Target, a C-type lysozyme inhibitor domain-containing protein from Sphingomonadales (possibly one domain of it): MRRSAPLALAAATLMLAACASTPARTGTSYDCDRGTRLVVNYLPNAAIVRVNGRQTMTLRSTPANMGQIYENKSGARLHRTGNSVTWNTALRSAPESCRVAMRPL

Starting design, an 85-residue minibinder: QSFFPEFRRAIRRYFPSSKRRIAERIVNRYKKIYNAIMEILFKIAEEAEERGDEERAERVQRRMMALEARFEAEIAKRMIRIANQ

The two are predicted to dock like this:
């Protein structure tokens, strides 16, 4: 049962943000070459990354010649160029190539 | 995904020249305020993550996402108001 109620959906999203302090957005899901799965919420100057459904990281945007680079002091790095993303951490420093997943994780 | 360039592009495409300057000035003002608040929130999240305070880091991340959503909605409301004056 699917009804077009865009005003109700928008109001529910705002109400959830006001009441529960949680936005309704699910982020962008990625599947990476070595099996890593990411869910990324992009903000103008930051990216919030959830890795394998676990703990999240807040990455700061840093200057890039191409695309966007997001990183933290611990060595996590996300490099986005269009729909292409690479991902690495200090422990797994060889970058993985990631592609947009067909469904959210 | 930044909504600020999207608003600027929409202003250039759909607003008459008489309204364009005011609309762009408003978007730029909101961007400055947004960036100032987000810098504070980012530092709080960064500090919480460094000490392993997962609950605080996630609360701040939710506030960052809520702030982004609220600024996008508020700017959209102001653009509609300008278009209708």
């Amino acid at each position: 049962m699917r009804r077009s109620a865009p005003l109700a959906l928008a109001a529910a999203t705002l109400m959830l943000a006001a009441c529960a302090s949680t936005p309704a957005r699910t982020g962008t899901s990625y599947d990476c070459d070595r099996g890593t799965r990411l869910v990324v919420n992009y903000l103008p100057n930051a990216a919030i990354v959830r890795v394998n459904g676990r703990q999240t990281m807040t990455l700061r945007s840093t200057p890039a010649n191409m695309g966007q680079i997001y990183e933290n002091k611990s060595g996590a790095r996300l490099h986005r160029t269009g729909n292409s993303v690479t991902w690495n951490t200090a422990l797994r420093s060889a970058p993985e190539s990631c592609r947009v997943a067909m469904r959210p994780l | 995904q930044s909504f600020f360039p999207e608003f600027r592009r929409a202003i250039r495409r759909y607003f008459p020249s008489s309204k364009r300057r005011i609309a762009e000035r408003i978007v730029n003002r909101y961007k400055k305020i947004y960036n100032a608040i987000m810098e504070i929130l980012f530092k709080i999240a960064e500090e919480a993550e460094e000490r392993g305070d997962e609950e605080r880091a996630e609360r701040v991340q939710r506030r960052m996402m809520a702030l982004e959503a609220r600024f996008e909605a508020e700017i959209a409301k102001r653009m509609i108001r300008i278009a209708n004056q």

The site lay across target strands carrying L43, A46, I48 and T56 to R60, bordered by loop residues P44, N45 and K73. The binder met it mainly with helices 2 and 3. All structures and outcomes here are predictions from a model, and none was tested by experiment. Mutations always refer to the binder, and each mutant was made from and compared with the running best, initially the starting design.

E46Y with E54P gave a predicted loss. E46, in helix 2, had formed a salt bridge with target K73, whereas the uncharged tyrosine only rested against target N72 and K73. The proline lay against target Q55, and the pose shifted. Either the missing charge pair or a proline in helix 3 could have been responsible.

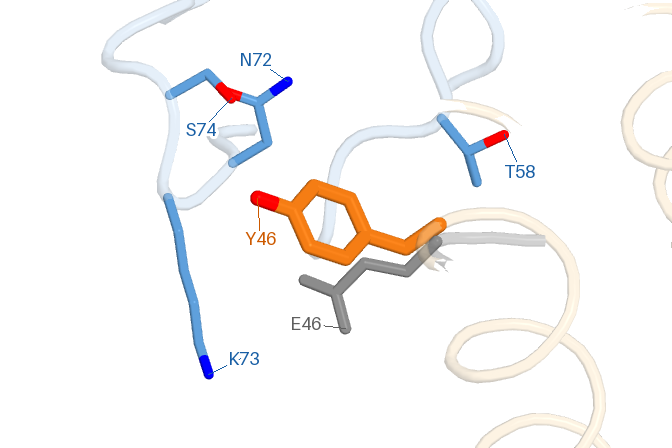
E46Y near target T58, N72, K73 and S74, with the old binder laid onto the new pose (old side chain gray, new one orange, target residues blue). Only one of the repeated predictions is pictured each time, with dashes for its possible hydrogen bonds; the discussion ignores those that don't recur across predictions.

The pair E39H and E54L was predicted to impair binding. In helix 2, E39 had made a salt bridge to target R60, which histidine hardly reached. L54 found no lasting partner, and the binder shifted. The broken bridge was a plausible cause, although the mutations were not separated.

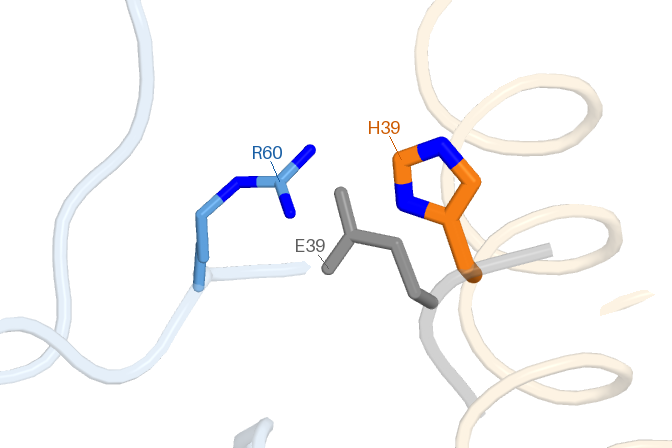
E39H beside target R60.

Combining E46F and R70M was predicted to be deleterious. Like tyrosine, phenylalanine leaned on target N72 and K73 without a salt bridge, while M70 in helix 3 gave up a faint contact with target A17. Both aromatic mutants fitted a preference for an acid at position 46, though each carried a second mutation.

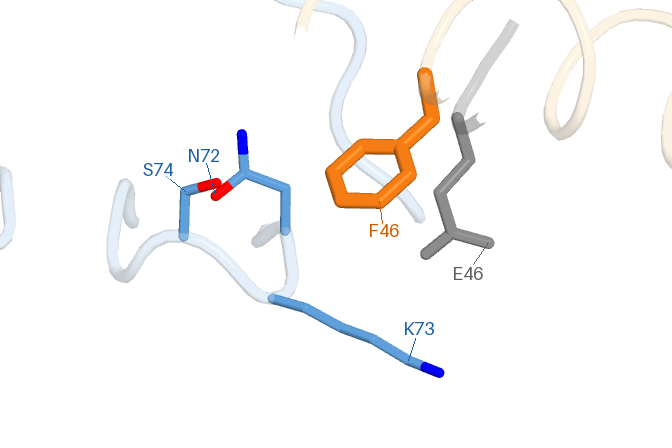
E46F with target N72, K73 and S74.

I37K with E72Q produced a predicted gain and became the running best. Position 37 in helix 2 had no stable target contact before or after. In helix 3, Q72 reached target A18 and hydrogen-bonded to its backbone, which E72 had not done. An amide can donate a hydrogen bond where a carboxylate cannot, which may have helped, but neither mutation was tried alone. The pose also moved, pairing binder E46 with target R60.

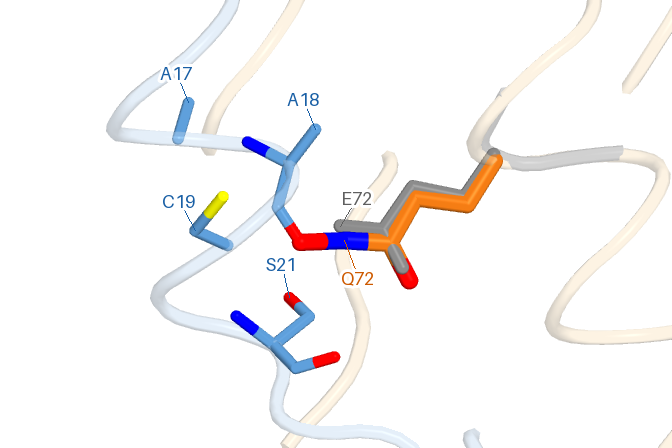
E72Q near target A17, A18, C19 and S21, with the old binder laid onto the new pose.

E49N alone caused a large predicted loss. From helix 2, E49 had lain against target M57 and T58, hydrogen-bonding to the backbone and side chain of T58. Asparagine bonded only to the backbone of target T56 and T58, and binder Q61 lost its hydrogen bonds to those residues. Glutamate's reach, and perhaps its charge, appeared to hold this network together.

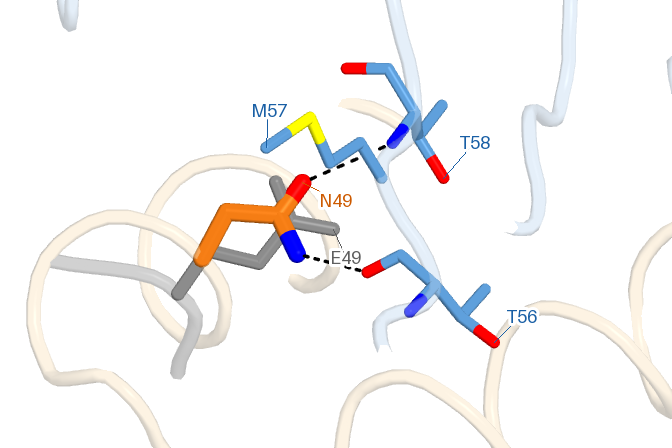
E49N alongside target T56, M57 and T58.

Together, K19E and N84G were predicted to be neutral. Position 19 in helix 2 went from grazing target L7 to a salt bridge with target R3, which G84 in helix 3 also brushed. Binder Q1 lost a hydrogen bond to target R80. The new charge pair brought no net benefit, and neither mutation was kept.

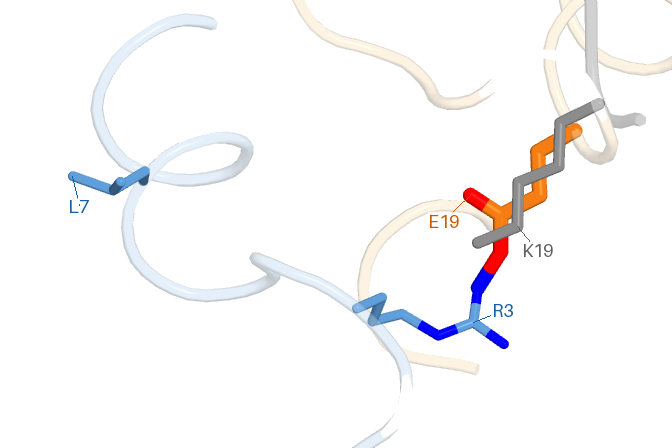
K19E near target R3 and L7.

E46D was predicted to improve binding and was carried forward. Where E46 had paired with target R60, the shorter aspartate formed a salt bridge with target K73. The binder resettled, bringing its F4 against target P44 and its M38 and F42 against target N45. Keeping the charge on a shorter side chain may have let helix 2 sit more snugly.

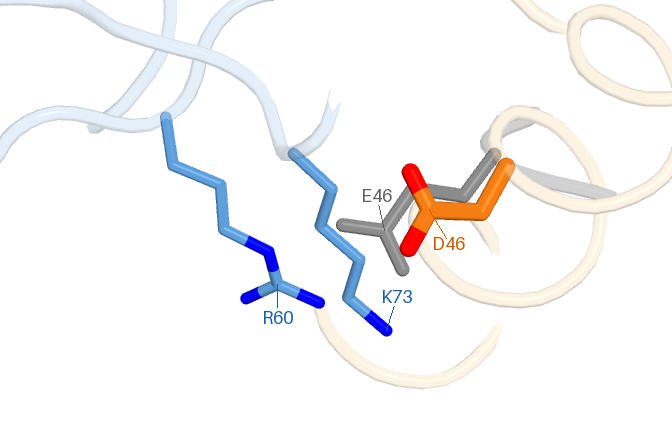
E46D with target R60 and K73.

Q1K made no appreciable predicted difference. The binder's first residue had only skimmed the target around Y42 to P44, Y70 and R80. Lysine placed a positive charge near target R80, which a flexible terminus could perhaps accommodate.

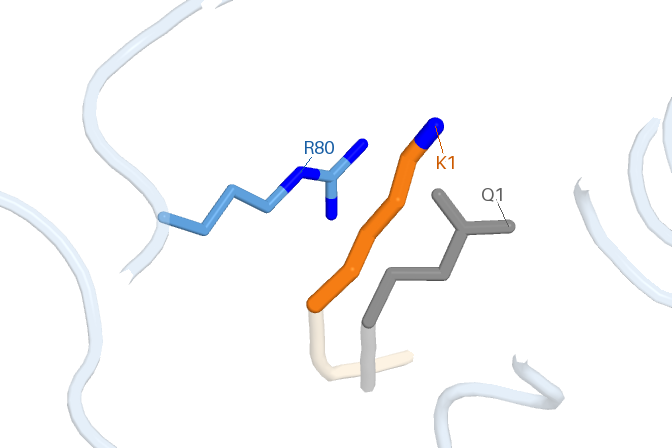
Q1K beside target R80.

The mutant carrying F15W and F42D was predicted to be strongly deleterious. It could not be placed reliably on the target, so its contacts were unknown. Previously, F42 in helix 2 had covered target N45, A46, T58 and R60, and loop residue F15 had touched target L9. Replacing a central aromatic ring with a small acid was probably costly, but the tryptophan may have contributed.

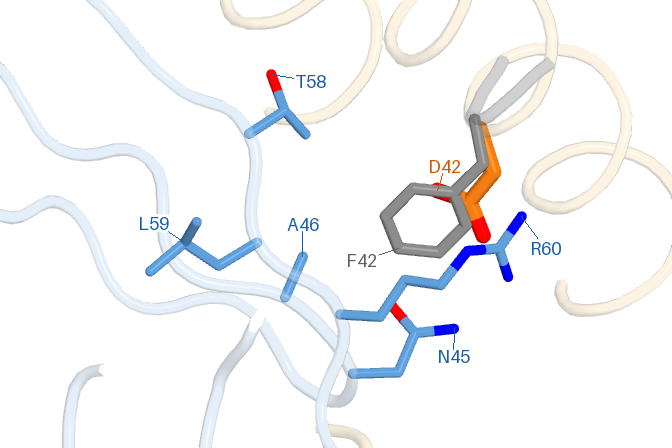
F42D laid onto the earlier design's pose, with target N45, A46, T58, L59 and R60.

For E58N the prediction was neutral. This helix 3 position traded a salt bridge with target R50 for a hydrogen bond to target T56, and binder D46 gained a bridge to target R60. The exchanges may have roughly cancelled.

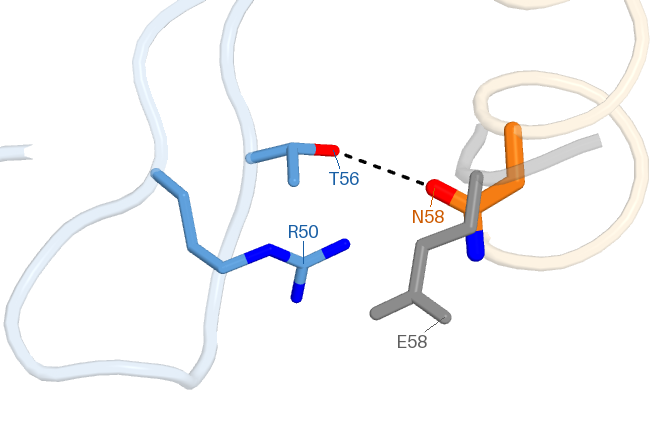
E58N with target R50 and T56.

F15I plus M64F led to a large predicted loss. I15 no longer held target L9. In helix 3, M64 had rested on target T58, and phenylalanine extended to target L43 and I48 as well, but binder F4, F42 and A45 lost contact with target P44, N45 and T58, respectively. The rigid ring may have crowded the interface. However, both mutants that replaced F15 fared very badly, so that position could also have mattered.

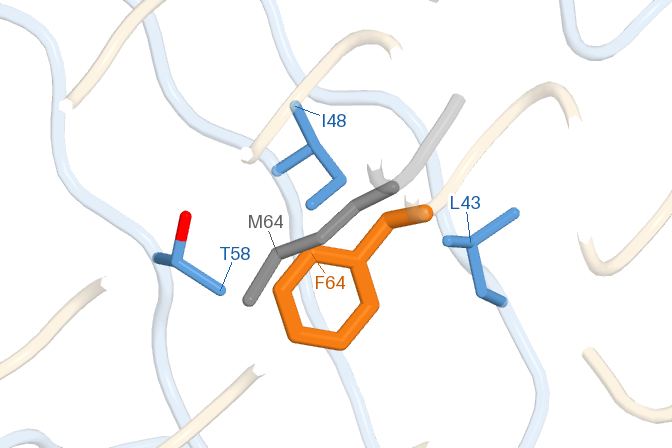
M64F among target L43, I48 and T58.

M38N and A83N together were predicted to impair binding. M38 in helix 2 had lain against target N45, which asparagine scarcely met, and binder F4 came away from target P44. Position 83 in helix 3 made only glancing contacts around target L9 with either side chain. Losing methionine's nonpolar bulk seemed the likelier cause, though this was not isolated.

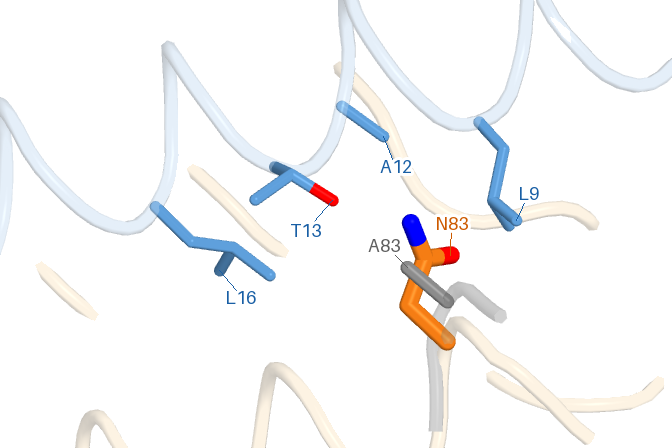
A83N near target L9, A12, T13 and L16.

S2N with E68S was predicted to be beneficial, giving a new running best. N2 stayed against target P44, as serine had, while S68 in helix 3 largely gave up glutamate's contact with target L43 and P44. Binder Q1 gained a backbone-to-backbone hydrogen bond with target Y42, and binder Y34 bonded to the backbone of target P44, although binder M38 and F42 left target N45. Removing a charge from beside nonpolar residues may have helped, but the gain belonged to the pair.

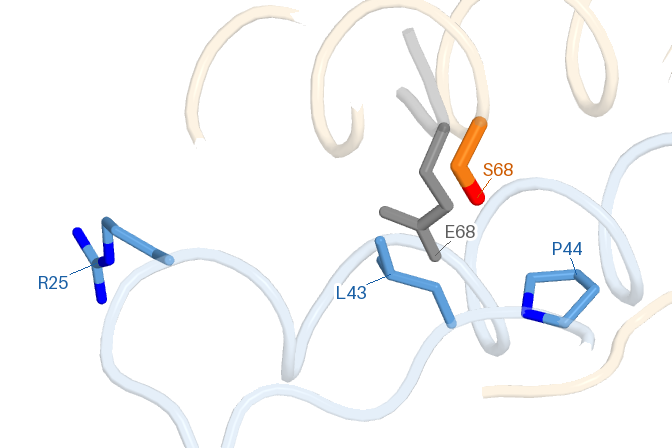
E68S with target R25, L43 and P44.

E54R with R81K left predicted binding about the same. Neither helix 3 position had held the target steadily. R54 came near the like charge of target R50 and the pose shifted, without evident cost, while K81 stayed out of contact.

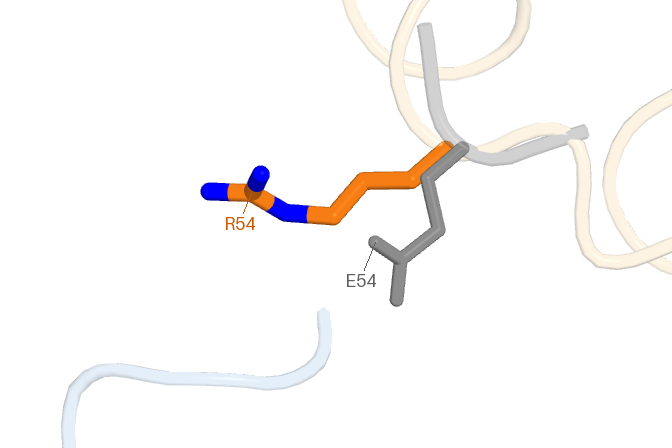
E54R, with no target residue close enough to be drawn.

The combination of A10F and M65F was predicted to be neutral. In helix 3, F65 covered target N41, L43 and I48 just as methionine had, suggesting that this patch accepted either hydrophobic side chain. Position 10 in helix 1 went from brushing target L16 to resting on target A12.

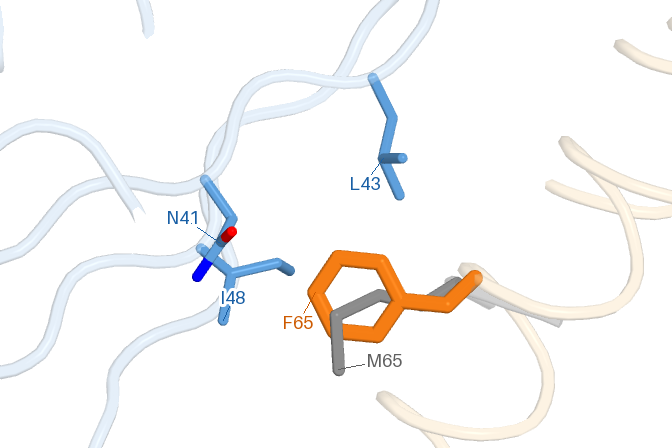
M65F against target N41, L43 and I48.

I80Y brought neither a predicted gain nor a loss. Isoleucine, late in helix 3, had sat against target T13 and L14, whereas tyrosine kept no consistent contact. That packing therefore seemed dispensable.

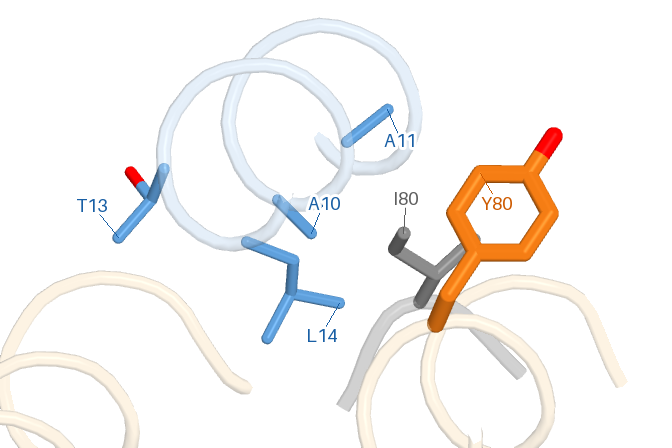
I80Y near target A10, A11, T13 and L14.

Y14A with Q85L was also predicted to be neutral. Y14 in helix 1 had contacted target L9 and A12, and the backbone of the binder's terminal Q85 had hydrogen-bonded to target R3. These interactions disappeared as the pose shifted, so they probably contributed little.

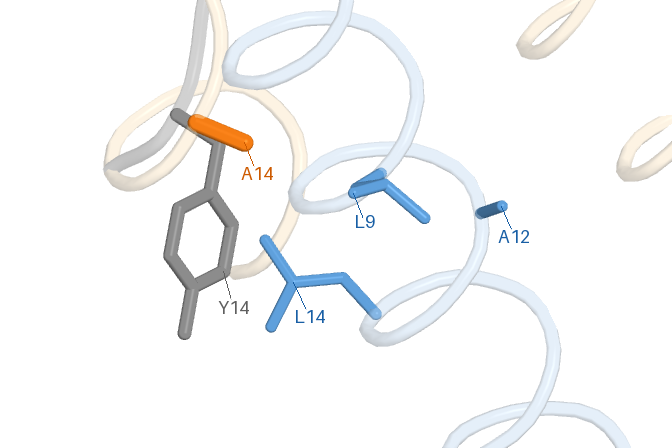
Y14A with target L9, A12 and L14.

The best design overall carried S2N, I37K, E46D, E68S and E72Q. It showed a large predicted gain over the start, and its interface was modelled with confidence.

Final design: QNFFPEFRRAIRRYFPSSKRRIAERIVNRYKKIYNAKMEILFKIADEAEERGDEERAERVQRRMMALSARFQAEIAKRMIRIANQ

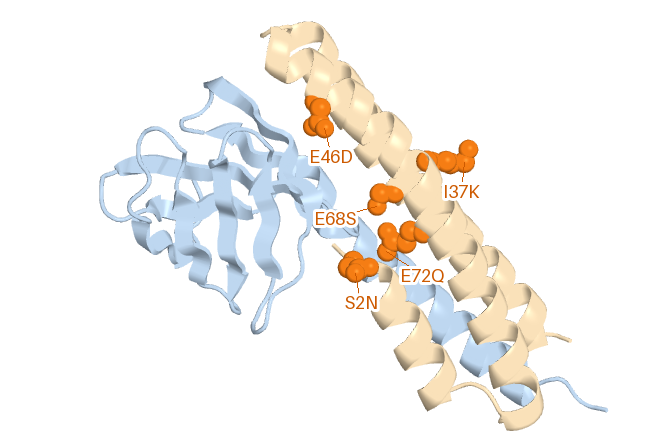
The whole final complex, with the target pale blue, the binder pale orange and side chains that differ from the start as orange spheres.

The predictions favored a binder that laid helices 2 and 3 across the target's strands around T58. The clearest evidence came from single mutations: glutamate was much preferred to asparagine at binder position 49, where it joined Q61 in hydrogen bonding to target T58, and aspartate was preferred to glutamate at 46, facing target K73. Paired mutations gave less certain support for an acid at 39 opposite target R60, phenylalanine at 15 and 42, and methionine at 38 and 64. They also favored a small, uncharged residue at 68 and an amide at 72, which arrived with N2 and K37, respectively. Binder position 65 accepted methionine or phenylalanine, and the changes tried at 1, 14, 19, 58 and 80 mattered little. The predictions argued against shortening E49 to asparagine and, more tentatively, against aromatics at 46 or 64, small polar residues at 38 or 42, removing the acid at 39, or replacing F15.